Engineer: Which surface does the binder cover on this YggU family protein from Aspergillaceae?

The target is: MTTPPILRLIPAVSPKSRVASQLPRRYSLQITCNVKPNASNNREGIVNISADRVSVCVAAVPRNGEANAAASRIVAQAFKVPKSDVEVIRGLKSRDKILSIANLEIGSQSEADFIQQAHERLRKALI

The starting minibinder is: ESFEERFERLMRRYREAPPDEKLLDEMYRELKRMASYVQRHPMSEESNRVQELIERLLEVIRRAVAEILRREEEEKKRNQ

A model of the two together, with the target as the first chain:
């Protein structure tokens, strides 16, 4: 039994692809996160990266989607993507969440190279 | 039929004959099916296995696309 990856890159396949010989252009990235609320404002950010999750501290209280919005903003900032492309897709009322970044283009990189780049971006964003 | 069984059926077809647009189209349809499953079931053990199949199928698709394009270029040269 293998440890599930903390990052998964999923191709966005159009239901009406024009040309079957084209490779997928857009991807989404799923990120396994743990979100700890009630941090001070100057302590918000990505605080740890382990084999099983990315730990994120947010100043927001754990109510009314505030923690989810804060976690999405922190991840969007780390990846330099619009906040609207980042959402919590699992664990809306839990500290253990899956965040998704939509509309990613990986260019000429392999999927594996992009995942390594994503790990590097998370590491560089550590506070 | 499981995702693994459909994947292996596509791989057998790929090994048995040069790829064509019909096989490539079926590969894209399966890729979409797999991607939809993984989106609906983030981070489950089964979806992690399906993600591995997605990665393998993408590599096969790359090779199939390259082969189809190479054959089209060779045909074009013979018709000059």

Analyst: It covers a strand face including target Arg8, Ile10, Pro11 and Ile98, plus the loop from Val13 to Pro24. All structures and binding outcomes here are predicted, not measured.

Engineer: Could the binder replacements p.Lys32His + p.Val65Phe tighten its hold?

Analyst: No, the predicted hold stays similar, so neither is kept. Lys32 touches target Val13, and histidine also reaches Ser14 and Pro15. Phe65 meets target Ser21 just as valine does.

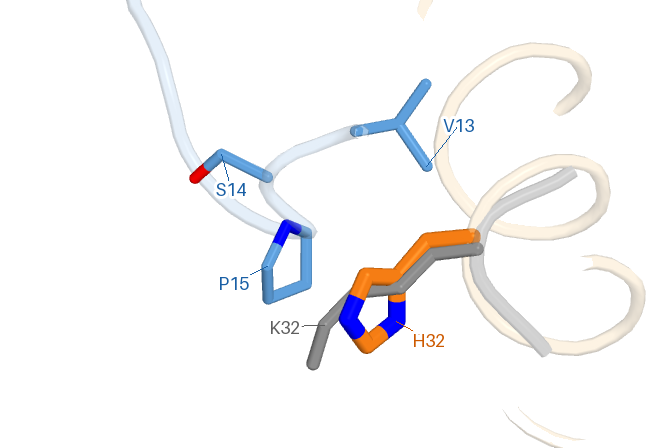
Binder p.Lys32His, old side chain gray and new orange, beside target Val13, Ser14 and Pro15 in blue. In every panel, a dashed line is a polar contact in that particular model; the text follows the consensus of the predictions, so the two can differ.

Engineer: Is p.Lys32His + p.Met34Leu worse at binding than the running best?

Analyst: No, it is predicted to be better, and becomes the running best. His32 adds target Pro15 to the Val13 contact. Neither residue at binder position 34 steadily touches the target. Leucine may stabilize the second helix, but neither replacement is tested alone.

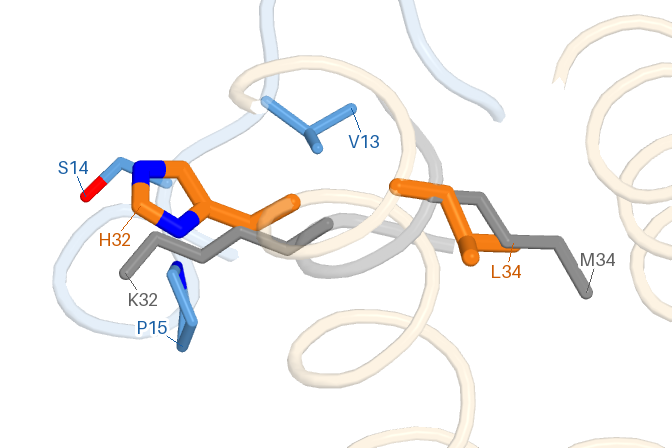
Binder p.Lys32His + p.Met34Leu with target Val13, Ser14 and Pro15.

Engineer: Does p.Leu31Asp + p.Pro42Leu strengthen or weaken the complex?

Analyst: It weakens it greatly in the prediction, leaving no reliable pose. Leu31 rests on target Pro11 and Val13, a greasy patch probably unsuited to a charge. Pro42, against target Ile89, Arg90 and Ile98, may also shape the binder's loop.

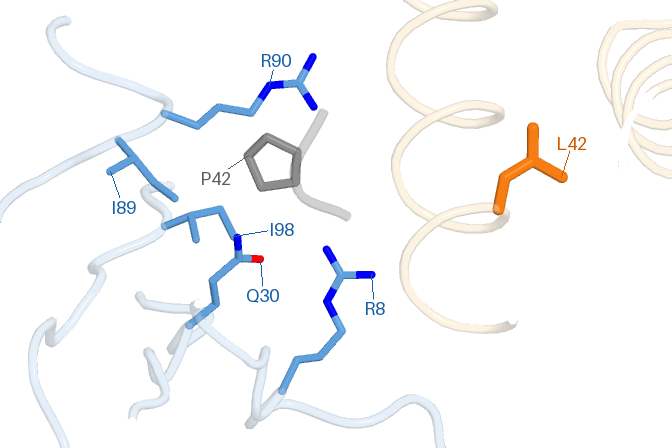
Binder p.Pro42Leu, overlaid on the earlier pose, with target Ile89, Arg90 and Ile98.

Engineer: Could p.Pro42Arg + p.Val65Tyr give a tighter hold?

Analyst: No, the modelled hold is far looser, with no dependable placement. Val65 touches target Ser21 and Leu23, and an aromatic there was tolerated earlier. That casts suspicion on Arg42, which would bring positive charge near target Arg90.

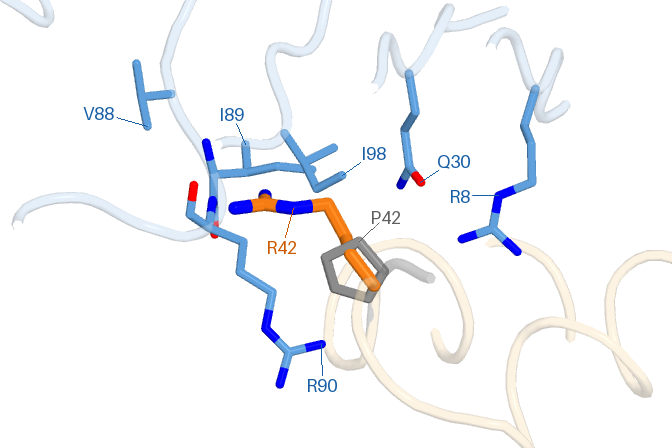
Binder p.Pro42Arg, overlaid on the earlier pose, with target Arg8, Arg90 and Ile98.

Engineer: Is p.Gln39Glu + p.Leu69Tyr a worse binder?

Analyst: Yes, it is predicted to be far worse, and its position is uncertain. Gln39 lies against target Ile10 and hydrogen-bonds to Ser28, whereas glutamate adds charge and cannot donate such a bond. Tyrosine might also be too bulky where Leu69 meets target Ser21.

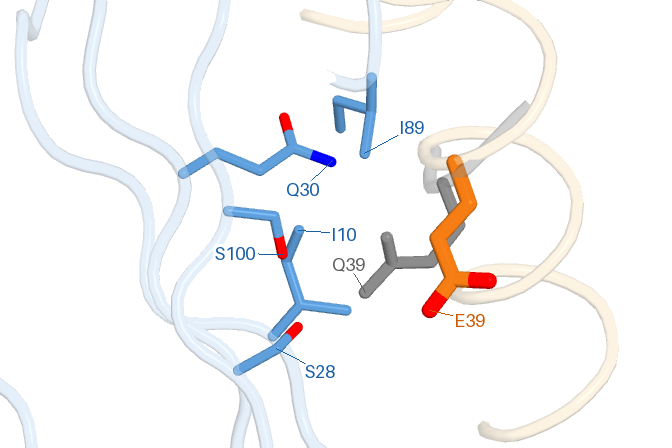
Binder p.Gln39Glu, overlaid on the earlier pose, with target Ile10, Ser28 and Gln30.

Engineer: What does p.Tyr28Phe + p.Ser47Ala do to the complex?

Analyst: It strengthens the predicted complex, and both replacements carry forward. Phe28 gives up tyrosine's hydrogen bond to the target's Gln22 backbone, keeps Val13, Arg18 and Pro24, and adds Leu23. Ala47 loses serine's bonds to target Arg8, but the backbones of binder Pro42 and Arg40 now bond to target Arg8 and Arg90, respectively. Either nonpolar packing or a resettled loop could explain the gain.

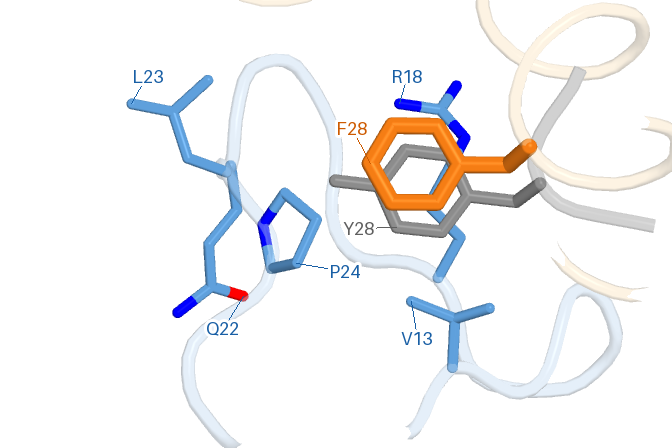
Binder p.Tyr28Phe with target Val13, Arg18, Gln22, Leu23 and Pro24.

Engineer: Could p.Phe28Gln + p.Gln51Trp improve the grip?

Analyst: No, a much looser grip is expected. Gln28 restores the bond to target Gln22 but loses all the ring's packing. Trp51 touches target Pro5 and Arg8 but drops glutamine's bond to the Leu9 backbone. Both losses may matter.

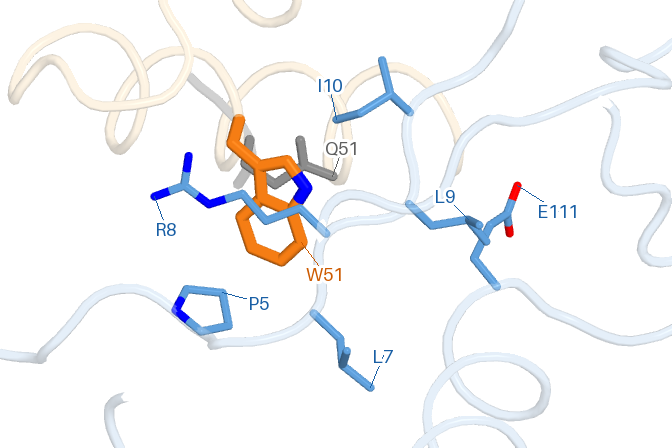
Binder p.Gln51Trp with target Pro5, Arg8 and Leu9.

Engineer: Does p.Val38Gly + p.Arg40Tyr bind worse than the running best?

Analyst: Yes, far worse by prediction, with no convincing arrangement. Val38 sits against target Arg8 and Ile10, its backbone bonding to Gln30, while Arg40's backbone bonds to target Arg90. Glycine removes side-chain packing and may loosen the helix end presenting both bonds.

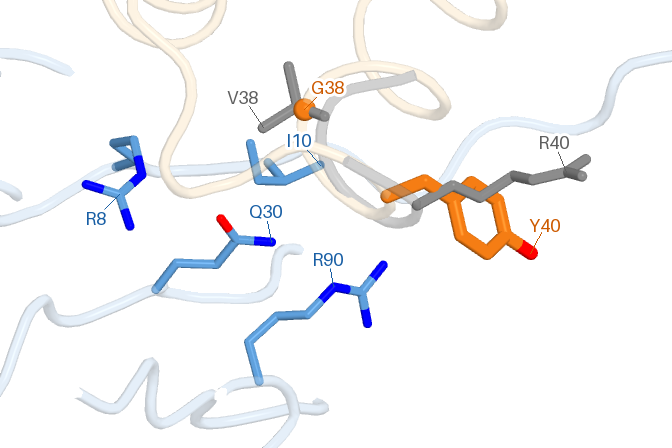
Binder p.Val38Gly + p.Arg40Tyr with target Arg8, Ile10, Gln30 and Arg90.

Engineer: Is the complex stronger or weaker with p.Leu31Arg + p.Met43Val?

Analyst: The computed complex is much weaker, without a trustworthy pose. Arginine would put charge on the target's Pro11 and Val13 patch, and valine may be too short to reach target Arg90 and Ile98 as Met43 does.

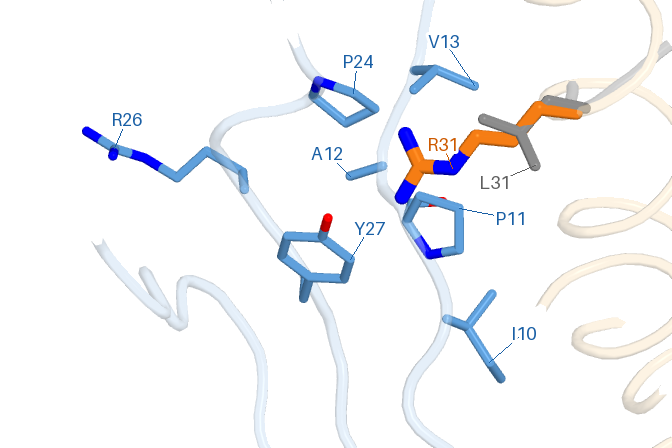
Binder p.Leu31Arg, overlaid on the earlier pose, with target Pro11, Val13 and Pro24.

Engineer: Could p.His32Arg + p.Ile68Met hold the target more tightly?

Analyst: No, the predicted hold is similar, and the running best stays. Arg32 keeps target Val13 but loses Pro15, and Met68 drops isoleucine's faint contact with target Ser21. Binder Glu21 also loses its links to target Arg18 and Ala20, suggesting these are dispensable.

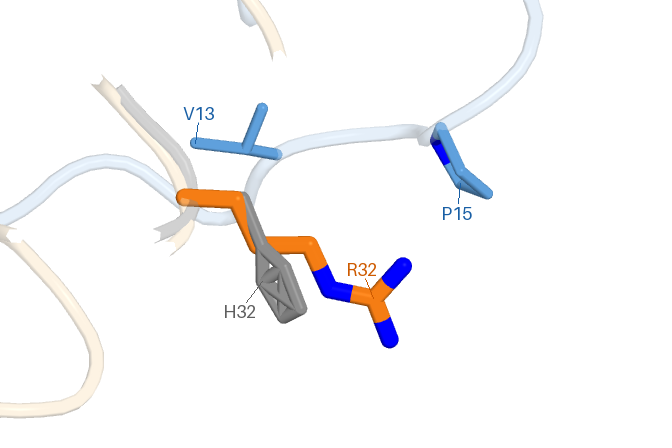
Binder p.His32Arg with target Val13 and Pro15.

Engineer: Is p.Val38Ile + p.Glu55Pro worse at binding?

Analyst: Yes, the prediction is far worse. Ile38 retains target Ile10 but loses Arg8 and the Gln30 bond. Binder position 55 has no steady target contact either way, but proline probably distorts the third helix.

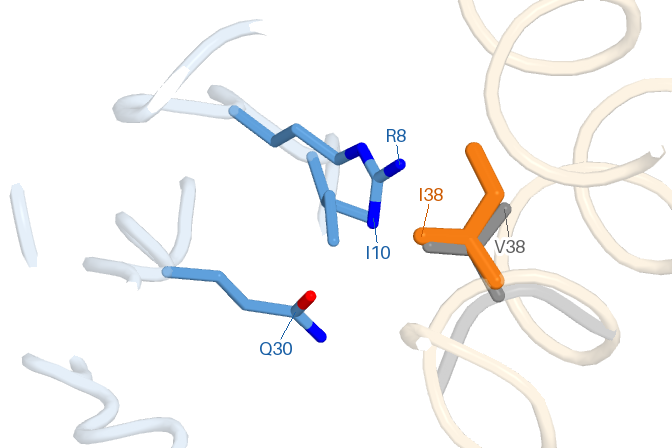
Binder p.Val38Ile with target Arg8, Ile10 and Gln30.

Engineer: Does p.Leu24Arg + p.Glu55Arg strengthen or weaken things?

Analyst: It sharply weakens the modelled complex, which has no reliable geometry. Leu24 leans on target Arg18, which might repel another arginine. Glu55 has no steady target contact to lose, though its charge reversal could contribute.

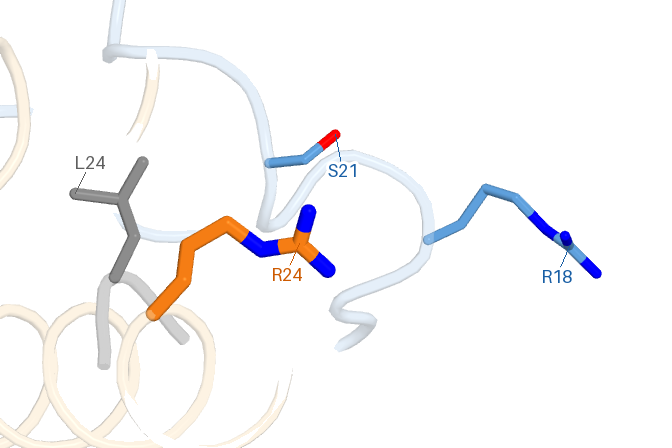
Binder p.Leu24Arg with target Arg18 and Ser21.

Engineer: Could p.Leu24Asp + p.Gln39Asn tighten the hold?

Analyst: No, it is predicted to be much looser. Despite its opposite charge, Asp24 loses contact with target Arg18, so nonpolar packing may be what suits this position. The shorter Asn39 keeps target Ile10 but bonds to Gln30 instead of Ser28.

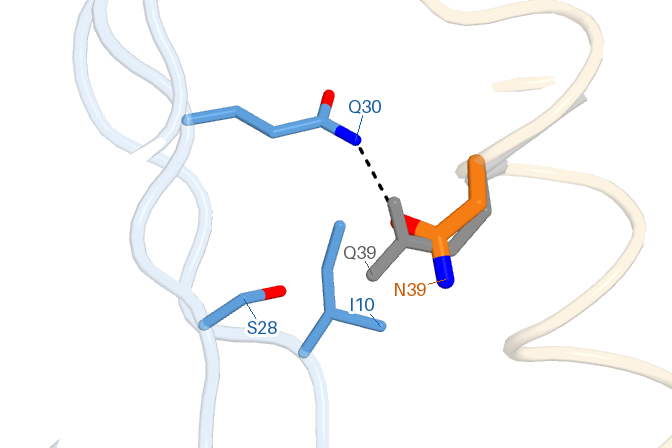
Binder p.Gln39Asn with target Ile10, Ser28 and Gln30.

Engineer: Does p.Ile54Val + p.Leu58Ser fall behind the running best?

Analyst: Yes, far behind in predicted binding. Val54 still meets target Pro11. Leu58 covers target Pro11, Pro24 and Glu111, while serine only grazes Pro11 and Glu111, probably leaving a gap. Binder Val38 and Arg40 also lose their backbone bonds to the target.

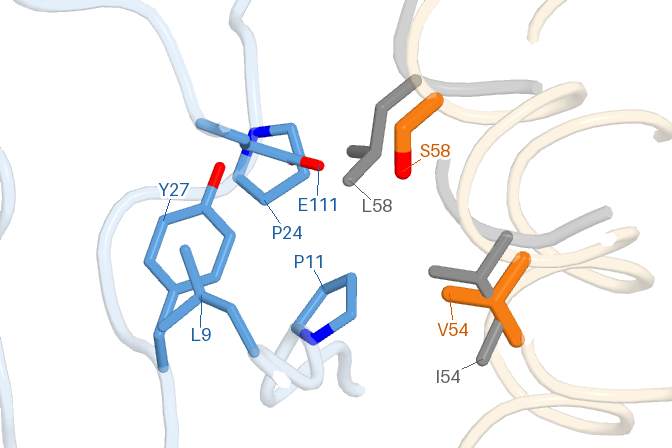
Binder p.Ile54Val + p.Leu58Ser with target Pro11, Pro24 and Glu111.

Engineer: Does p.Gln39Arg + p.Leu58Ile strengthen or weaken the complex?

Analyst: It is expected to weaken it greatly. Arg39 keeps target Ile10 but trades the Ser28 bond for one to Pro11's backbone. Ile58 loses target Pro24, as serine does, hinting that leucine's reach matters.

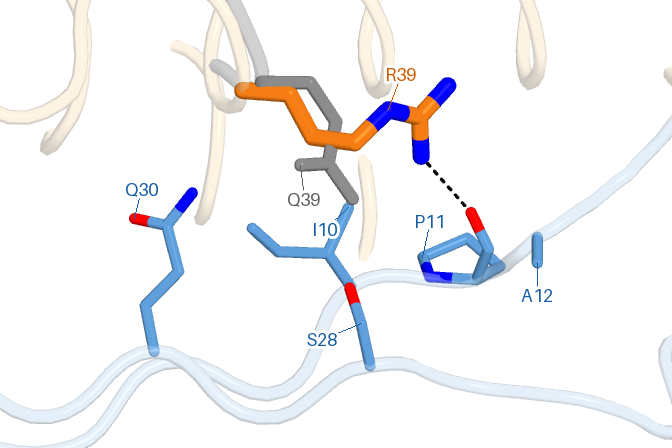
Binder p.Gln39Arg with target Ile10, Pro11 and Ser28.

Engineer: Could p.Leu31Ile + p.Ala47Gln give a firmer hold?

Analyst: No, the computed hold is far looser, with no credible pose. Isoleucine branches closer to the backbone and may fit target Pro11 and Val13 poorly. Glutamine could crowd the spot where Ala47 brushes target Arg8. Contacts cannot separate these explanations.

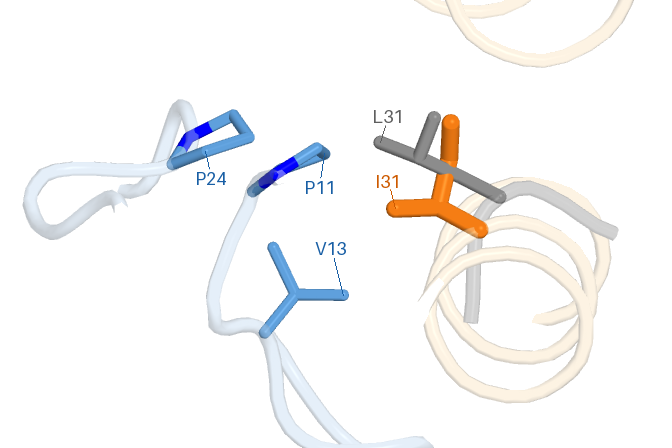
Binder p.Leu31Ile with target Pro11, Val13 and Pro24.

Engineer: Which design is best overall?

Analyst: The one carrying p.Tyr28Phe + p.Lys32His + p.Met34Leu + p.Ser47Ala. It is predicted to bind far better than the start, with a confidently modelled interface.

Its sequence is: ESFEERFERLMRRYREAPPDEKLLDEMFRELHRLASYVQRHPMSEEANRVQELIERLLEVIRRAVAEILRREEEEKKRNQ

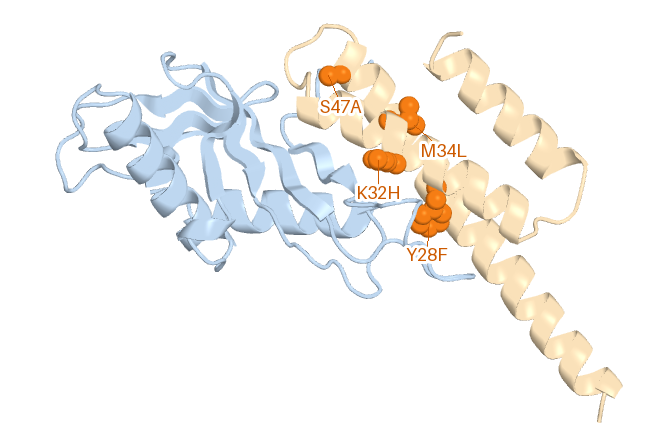
The final complex, target pale blue and binder pale orange, with side chains differing from the start as orange spheres.

Engineer: What does this target want from a binder?

Analyst: The predictions favor nonpolar cover for target Pro11, Val13 and Pro24, supplied by binder Phe28, Leu31, Ile54 and Leu58, with Leu24 against target Arg18. On the strands, they favor compact binder Val38, the hydrogen-bonding Gln39 and Gln51, and a loop with Pro42 and Met43 against target Arg90 and Ile98, followed by a small residue at 47. Binder positions 32 and 65 appear more tolerant.

They disfavor charge at binder positions 24, 31 and 39, shrinking the nonpolar side chains, replacing Pro42, and putting glycine or proline into the helices. Even swapping leucine for isoleucine looks risky. Because every trial pairs two replacements, each single-position preference remains an inference.